# Tuning a minibinder against dTDP-4-dehydrorhamnose 3,5-epimerase

The starting design was a 70-residue minibinder set against dTDP-4-dehydrorhamnose 3,5-epimerase from Actinomycetota, or possibly one domain of it. Every structure and binding effect here was computed, with nothing measured.

Target sequence: MTKDQPGPSIVPKATRDRPTVDAEGRRLDVTIEGVMLRRLGPIQVDHRGSLLEVVDTRDAFWSDPIVYAYRFSVLPGRIKGWGMHELQTDRYLLASGRLRVVLYDGRRDSPTFEVVNQIHFADEAPGLLAIPPGVWHADQNTGVTEAAVINFPTRVFDRREPDKYRLDPHGGAIPFDFTLRDG

Starting binder: MPEPEPASPVKPGATEDEIEALLEAGLARLRARGIDVSNAEVDVEIRYARRASDSPDRPRRYLVIRVYRQ

The predicted pose of the binder on its target:
């Protein structure tokens, strides 16, 4: 479109982009109660490799001590979830790859009951994510390599009575479409 | 360092008393997390969210509290 002819030509069947604000300027971003996101960086790079600092106890993100950690991974195109814990807070670090973490607030007494959040992580956009008890989570690999996560939950795992609940990600109990669409 | 931003749903036609109660509830949630709100600048704004069962054209309205430290 040129400046000499205002009023652009609209391609038939074109749809208007949906920004993080709507056409009335309303912000469309509400964080689920208790979820915390920290973006990390900068990544320090030299001829030998790179370094990213991940735990800094001056940050309230780490106010609960580290008592347990494990690594899990998600293969390309796969979804690990839905999962939920009644007692522990998960504290995710994306170690490598690309991941969409989808959160659903199933806590009936929560001010953000039924809110859905989507949080994207990548090697170039690392971060920490705290997921409180009662919040459902699903980890979708959005890349072409294996995605690896280190979790620092606030409780030690109990093999006799695991604090873990599951729902089918495609079963409709939580209505969310995991389809990735190009724009 | 990002602070939590408590959010509460706002019903259509909410009265000033109801809005004030939501604000007080949000401040209480900040205090429960150890955030001292008595010496902080606090901003209140309206944001919108879709709930999982809502139509994408009908987002819900939320009162959101932001805290500025320093």
């Amino acid at each position: 479109m040129t400046k000499d002819q205002p009023g652009p030509s609209i391609v038939p069947k074109a749809t208007r982009d949906r920004p993080t604000v709507d056409a009335e300027g309303r912000r469309l971003d509400v964080t689920i109660e208790g979820v915390m996101l920290r973006r990390l960086g900068p990544i320090q790079v030299d001829h030998r490799g790179s370094l990213l600092e991940v735990v800094d106890t001056r940050d309230a993100f780490w106010s609960d001590p580290i008592v347990y950690a494990y690594r899990f991974s998600v293969l390309p195109g796969r979804i690990k979830g839905w999962g939920m814990h009644e007692l522990q807070t998960d504290r995710y670090l994306l170690a490598s790859g690309r991941l969409r973490v989808v959160l659903y607030d199933g806590r009936r007494d929560s001010p953000t009951f039924e809110v859905v959040n989507q949080i994207h992580f990548a090697d170039e956009a690392p971060g920490l994510l705290a997921i409180p008890p009662g919040v459902w989570h699903a980890d979708q690999n959005t890349g072409v390599t294996e995605a690896a996560v280190i979790n620092f939950p606030t409780r030690v795992f109990d093999r006799r009575e695991p604090d873990k609940y599951r729902l089918d990600p495609h079963g409709g109990a939580i209505p969310f479409d995991f389809t990735l669409r190009d724009g | 360092m990002p602070e939590p931003e408590p959010a509460s749903p706002v019903k259509p036609g909410a009265t000033e008393d109801e809005i004030e109660a939501l604000l007080e509830a949000g401040l209480a949630r900040l205090r429960a997390r150890g955030i001292d709100v008595s010496n902080a600048e606090v901003d209140v704004e309206i944001r919108y969210a879709r709930r999982a069962s809502d139509s994408p054209d009908r987002p819900r309205r939320y009162l959101v509290i932001r805290v500025y430290r320093q």

The binder's second strand ran along the target loop spanning Arg26 to Val30. The binder loop that followed reached target Tyr104, Glu114 and Pro175, while the first helix faced target Glu33 and Pro111. Each mutant was made from, and compared with, the best design so far, called the working design.

## 1. p.Ala52Glu

Binder loop residue Ala52 packed against target Tyr104 and Pro175 and shared a backbone hydrogen bond with Glu114. Glutamate was predicted to diminish binding sharply, and no reliable pose emerged. It was probably too large for the spot, and its charge would have sat near target Glu114.

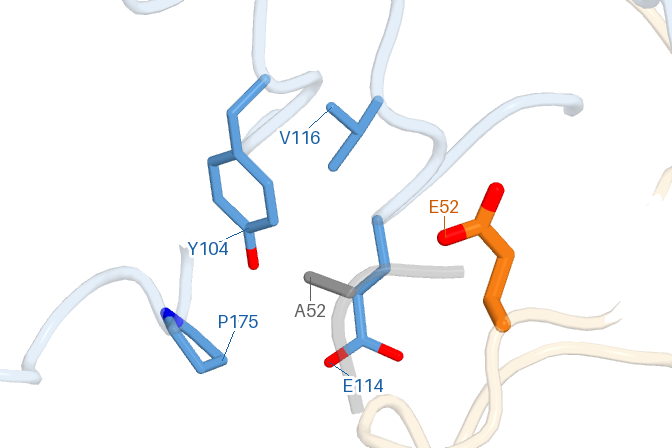
Close-up of p.Ala52Glu on the earlier pose (old side chain gray, new orange), with target Tyr104, Glu114, Val116 and Pro175 in blue. In every panel, a dashed line is a polar contact in that particular model; the text goes by what most predictions agree on, which may be fewer bonds.

## 2. p.Ser53Arg

Next along the binder loop, Ser53 only grazed target Glu114. The mutant scored far below the working design and had no dependable placement. Arginine might have paired with the glutamate, but its bulk may have disturbed the loop.

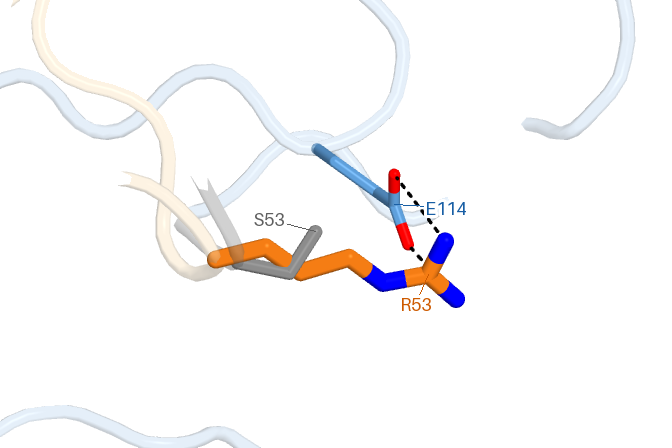
The p.Ser53Arg change beside target Glu114.

## 3. p.Met1Val + p.Arg33Glu + p.Arg47Leu

Binder Met1 brushed target Arg38 and Asp59, and helix residue Arg33 formed a salt bridge with target Glu33. Binder Arg47, in the second strand, packed on target Asp29 and the like-charged Arg27. The trio was predicted to bind much worse, with no trustworthy pose. Placing an acid opposite target Glu33 was a plausible cause, though it was not tested alone.

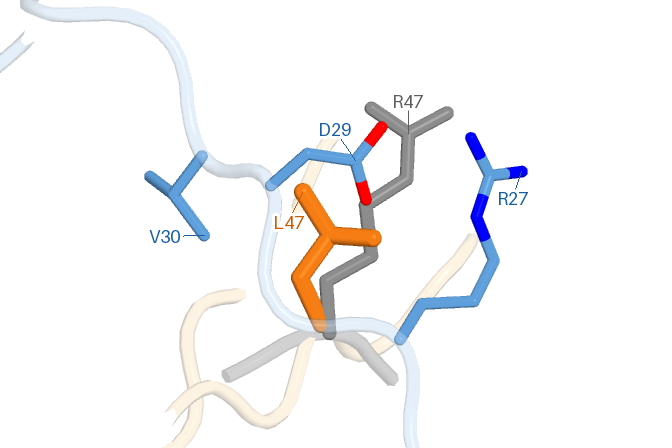
The p.Arg47Leu change on the earlier pose, near target Arg27, Asp29 and Val30.

## 4. p.Arg51Leu

Binder loop residue Arg51 lay against target Glu114 and formed a salt bridge with it. Predicted binding fell steeply with leucine, and the pose became uncertain. A hydrocarbon side chain can pack but cannot pair with a carboxylate, which likely mattered.

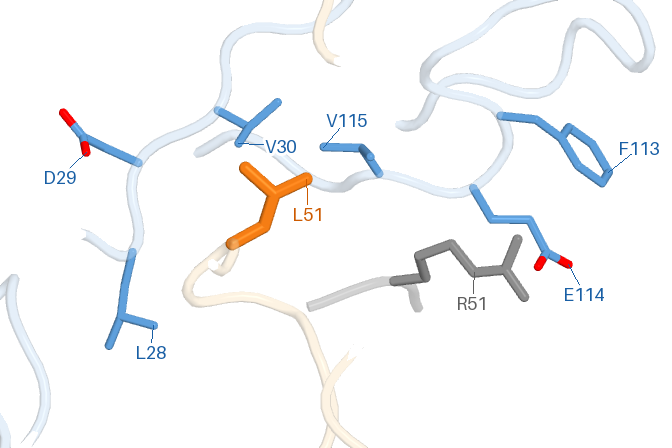
The p.Arg51Leu change on the earlier pose, near target Val30, Phe113, Glu114 and Val115.

## 5. p.Pro2Glu

Near the binder's N-terminus, Pro2 made a backbone hydrogen bond to target Arg38. The mutant scored about level with the working design and was not kept. Glu2 made the same bond, as suits a contact that does not use the binder's side chain.

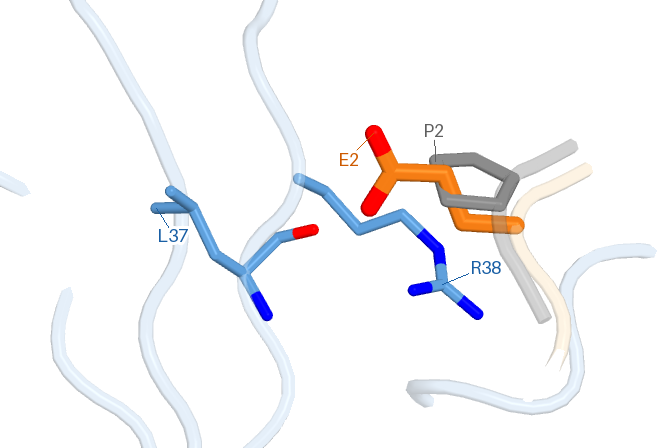
The p.Pro2Glu change beside target Leu37 and Arg38.

## 6. p.Arg29Asn

From the binder's first helix, Arg29 formed a salt bridge with target Glu33 and packed on Pro111. Asparagine was predicted to diminish binding greatly, leaving no convincing pose. Short and neutral, it probably could do neither job.

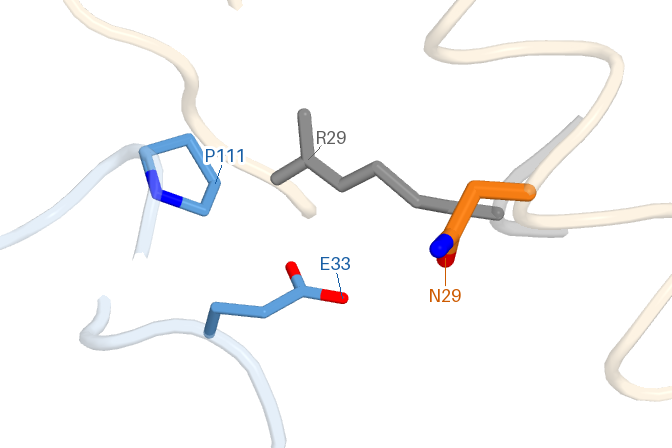
The p.Arg29Asn change on the earlier pose, near target Glu33 and Pro111.

## 7. p.Ala52Thr

This change returned to the binder alanine nestled against target Tyr104 and Pro175. The mutant scored far below the working design and could not be placed reliably. Since threonine is uncharged, crowding offered a simpler explanation than repulsion for both substitutions here.

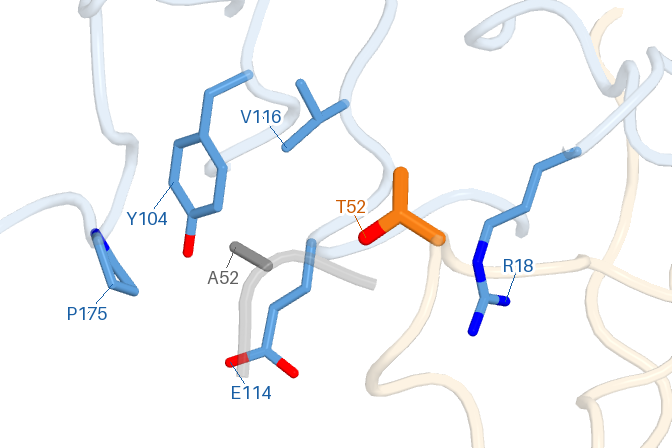
The p.Ala52Thr change on the earlier pose, near target Tyr104, Glu114, Val116 and Pro175.

## 8. p.Arg51Val

Valine replaced the binder arginine paired with target Glu114. It was predicted to bind worse, though the drop was smaller than with leucine. The pose was again uncertain. Both results fitted the loss of a polar partner for Glu114, but the contacts did not explain their different sizes.

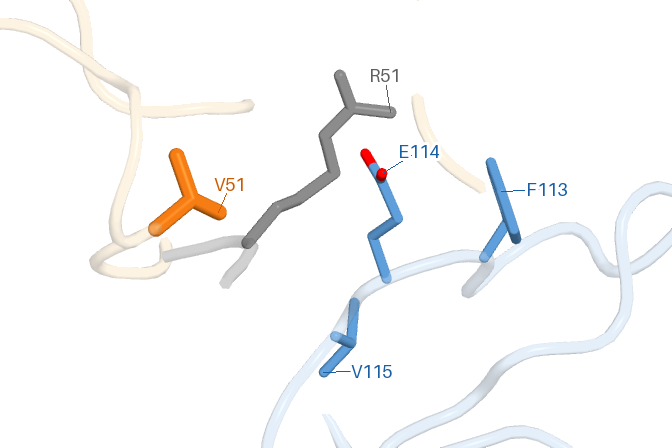
The p.Arg51Val change on the earlier pose, near target Phe113, Glu114 and Val115.

## 9. p.Tyr48Asn

In the binder's second strand, Tyr48 packed on target Arg26 and paired its backbone with Arg27. Predicted binding was essentially unchanged, and the mutant was set aside.

Asn48 only brushed target Val30, and the salt bridge from binder Glu45 to target Arg27 disappeared. Binder Arg47 shifted from target Arg27 and Asp29 toward Leu28, binder Tyr62 gained target Val115, and binder Arg66 paired with target Asp22. These gains may have offset the losses.

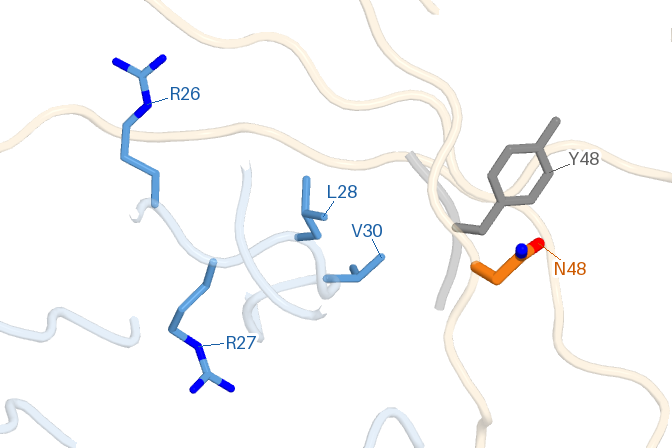
The p.Tyr48Asn change near target Arg26, Arg27, Leu28 and Val30.

## 10. p.Arg29Leu + p.Tyr48Arg + p.Arg51Ser

Binder Arg29 and Arg51 had paired with target Glu33 and Glu114, respectively, while binder Tyr48 rested on target Arg26. This combination scored far below the working design and lacked a credible pose. Lost salt bridges and added positive charge near target arginines could all have contributed.

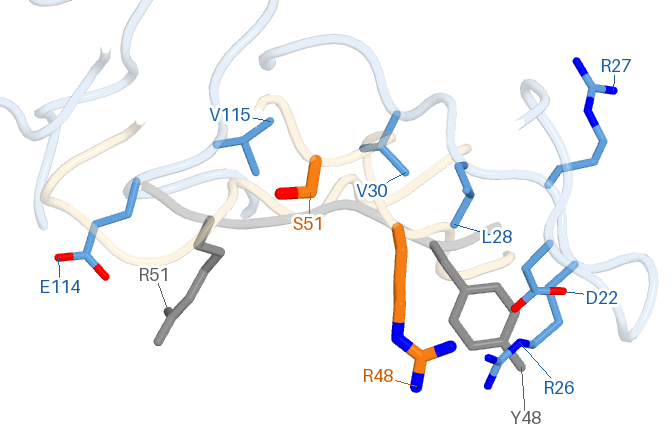
The p.Tyr48Arg + p.Arg51Ser changes on the earlier pose, near target Arg26, Arg27 and Glu114.

## 11. p.Met1Gln + p.Arg29Tyr + p.Arg51Lys

Binder Met1 lightly touched target Arg38 and Asp59, while binder Arg29 and Arg51 engaged target Glu33 and Glu114. Together the changes were predicted to diminish binding severely, and the placement was unresolved. Lysine preserved the charge at position 51, but with Arg29 also gone, its adequacy could not be judged.

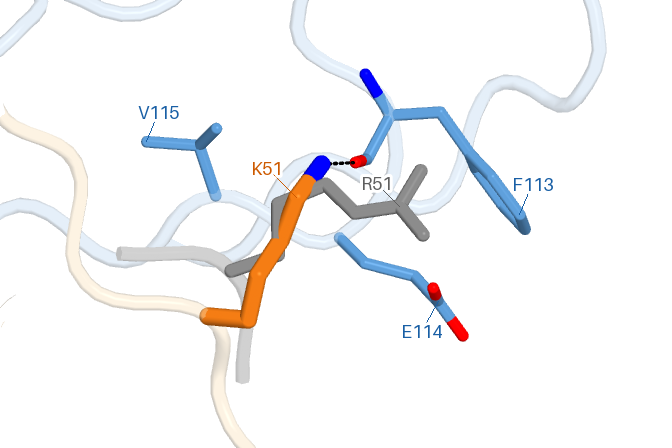
The p.Arg51Lys change near target Phe113, Glu114 and Val115.

## 12. p.Glu45Trp

Glu45, in the binder's second strand, formed a salt bridge with target Arg27. The tryptophan mutant was predicted to bind worse and gave no firm pose. Because p.Tyr48Asn had lost that bridge at no net cost, the ring's bulk may have mattered alongside the missing charge.

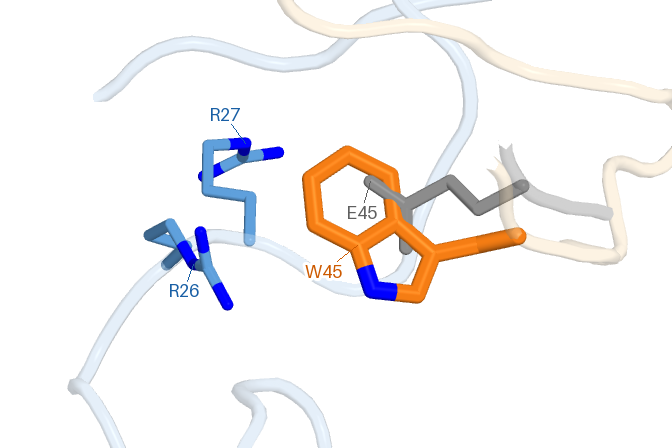
The p.Glu45Trp change beside target Arg26 and Arg27.

## 13. p.Val42Ala

Binder Val42, earlier in that strand, had no persistent contact with the target. Alanine scored about the same and was not adopted. It made no steady contact either, consistent with a position outside the interface.

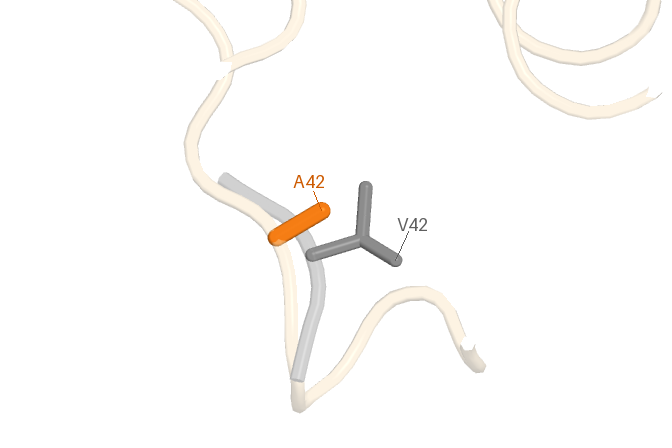
The p.Val42Ala change, with no target residue close enough to draw.

## 14. p.Arg33Gln + p.Arg47Trp + p.Tyr48Arg

Binder Arg33 paired with target Glu33, binder Arg47 packed on target Arg27 and Asp29, and binder Tyr48 lay along target Arg26 and Arg27. The mutant was predicted to bind far worse, without a reliable pose. Losing the helix's salt bridge or placing arginine beside target Arg26 might have hurt, but the effects were inseparable.

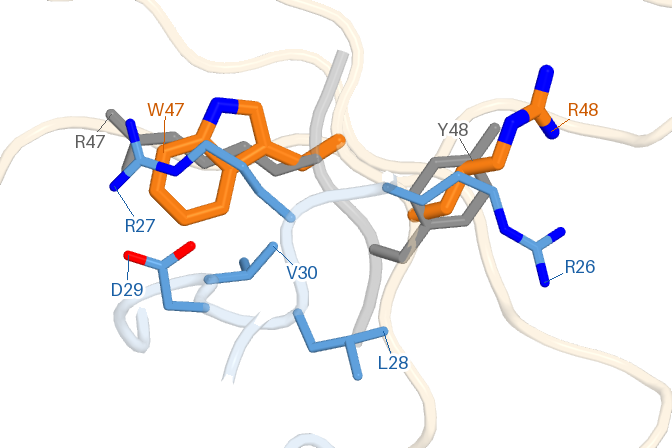
The p.Arg47Trp + p.Tyr48Arg changes on the earlier pose, near target Arg26, Arg27 and Asp29.

## 15. p.Leu22Ala + p.Tyr48Trp + p.Pro59Leu

Binder helix residue Leu22 had no steady target contact, Tyr48 lay along target Arg26 and Arg27, and loop residue Pro59 grazed target Arg26 and Leu28. The set was predicted to boost binding and became the working design.

Ala22 and Leu59 made no lasting contact, and Trp48 only skimmed target Val30. Binder Glu45 lost its salt bridge, and binder Arg47 drew away from target Arg27 and Asp29, while binder Arg66 approached the like-charged target Arg26. These shifts did not clearly explain the gain, and no single change could be credited.

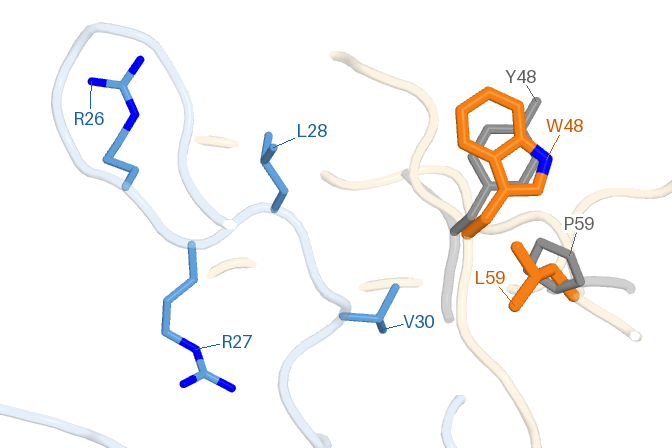
The p.Tyr48Trp + p.Pro59Leu changes near target Arg26, Arg27, Leu28 and Val30.

## 16. p.Arg50His

Binder loop residue Arg50 lightly touched target Glu114, Val115 and Val116. Histidine scored below the working design. Yet His50 packed on target Val116 and made a backbone hydrogen bond with it, so the contacts did not account for the drop. Losing positive charge near Glu114 was one possibility.

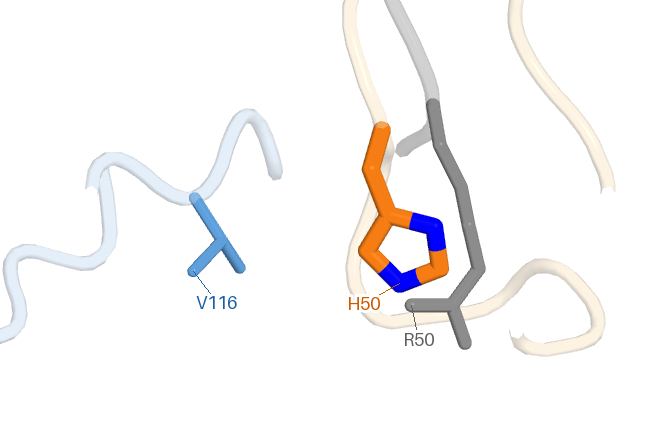
The p.Arg50His change beside target Val116.

## 17. p.Ser8Met

In the binder's first strand, Ser8 scarcely reached target Pro111. The mutant was predicted to bind better and was carried forward. Met8 packed on the proline, probably because a longer, nonpolar side chain suited the ring. Binder Arg47 also returned to target Asp29 and the like-charged Arg27, and binder Arg66 left target Arg26.

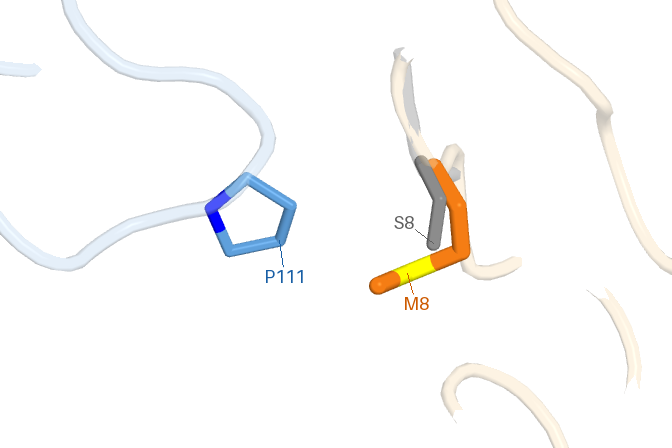
The p.Ser8Met change beside target Pro111.

## 18. p.Pro6Leu

Binder Pro6, also in the first strand, made glancing contact with target Glu33. Leucine scored above the working design and was retained. Leu6 packed on Glu33, and binder Ala7 gained packing on target Val30, although binder Arg47 lost its packing on target Asp29. Greater reach and a less constrained backbone may have let the strand settle closer.

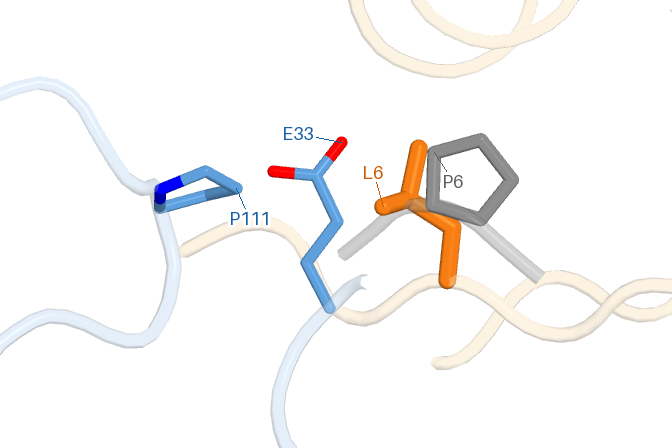
The p.Pro6Leu change near target Glu33 and Pro111.

## The resulting design

The best design overall carried p.Pro6Leu + p.Ser8Met + p.Leu22Ala + p.Tyr48Trp + p.Pro59Leu and was predicted to bind far better than the start.

Final binder: MPEPELAMPVKPGATEDEIEAALEAGLARLRARGIDVSNAEVDVEIRWARRASDSPDRLRRYLVIRVYRQ

Its interface was modelled with confidence, though some contacts differed from those in the individual comparisons. Binder Trp48 packed on target Arg26 and paired its backbone with Arg27 and Asp29, and binder Glu45 again formed its salt bridge. Binder Arg51 packed on target Glu114 and hydrogen-bonded to the Phe113 backbone, while binder Ser53 hydrogen-bonded to Glu114.

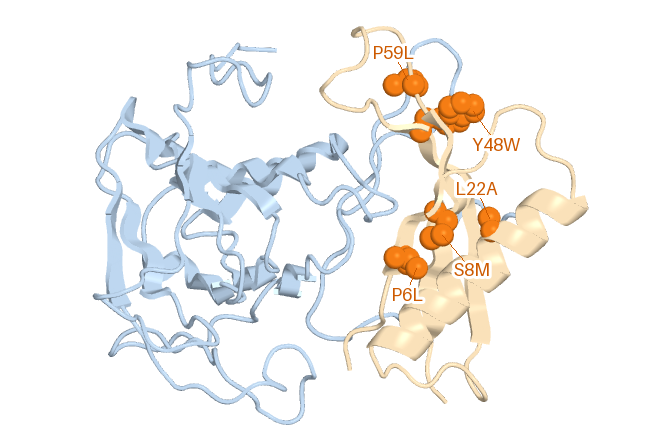
The final complex, with the target pale blue, the binder pale orange and changed side chains as orange spheres.

## What this target wants from a binder

The predictions favored arginine at binder position 29, spanning target Glu33 and Pro111, and at 51, beside target Glu114. They favored small residues just beyond: alanine at 52 against target Tyr104 and Pro175, and serine at 53. Larger nonpolar side chains at binder positions 6 and 8 added packing on target Glu33 and Pro111.

Along the target's Arg26 to Val30 loop, glutamate was preferred to tryptophan at binder position 45, while 48 accepted tyrosine, asparagine or, with accompanying changes, tryptophan. Binder positions 2 and 42 tolerated the substitutions tried.

The predictions argued against enlarging binder residues 52 or 53, putting leucine or valine at 51, using histidine at 50, or shortening 29 to asparagine. Replacing binder Arg33 or Arg47, or putting arginine at 48, coincided with large predicted losses, but only in combinations, so those cautions were less certain.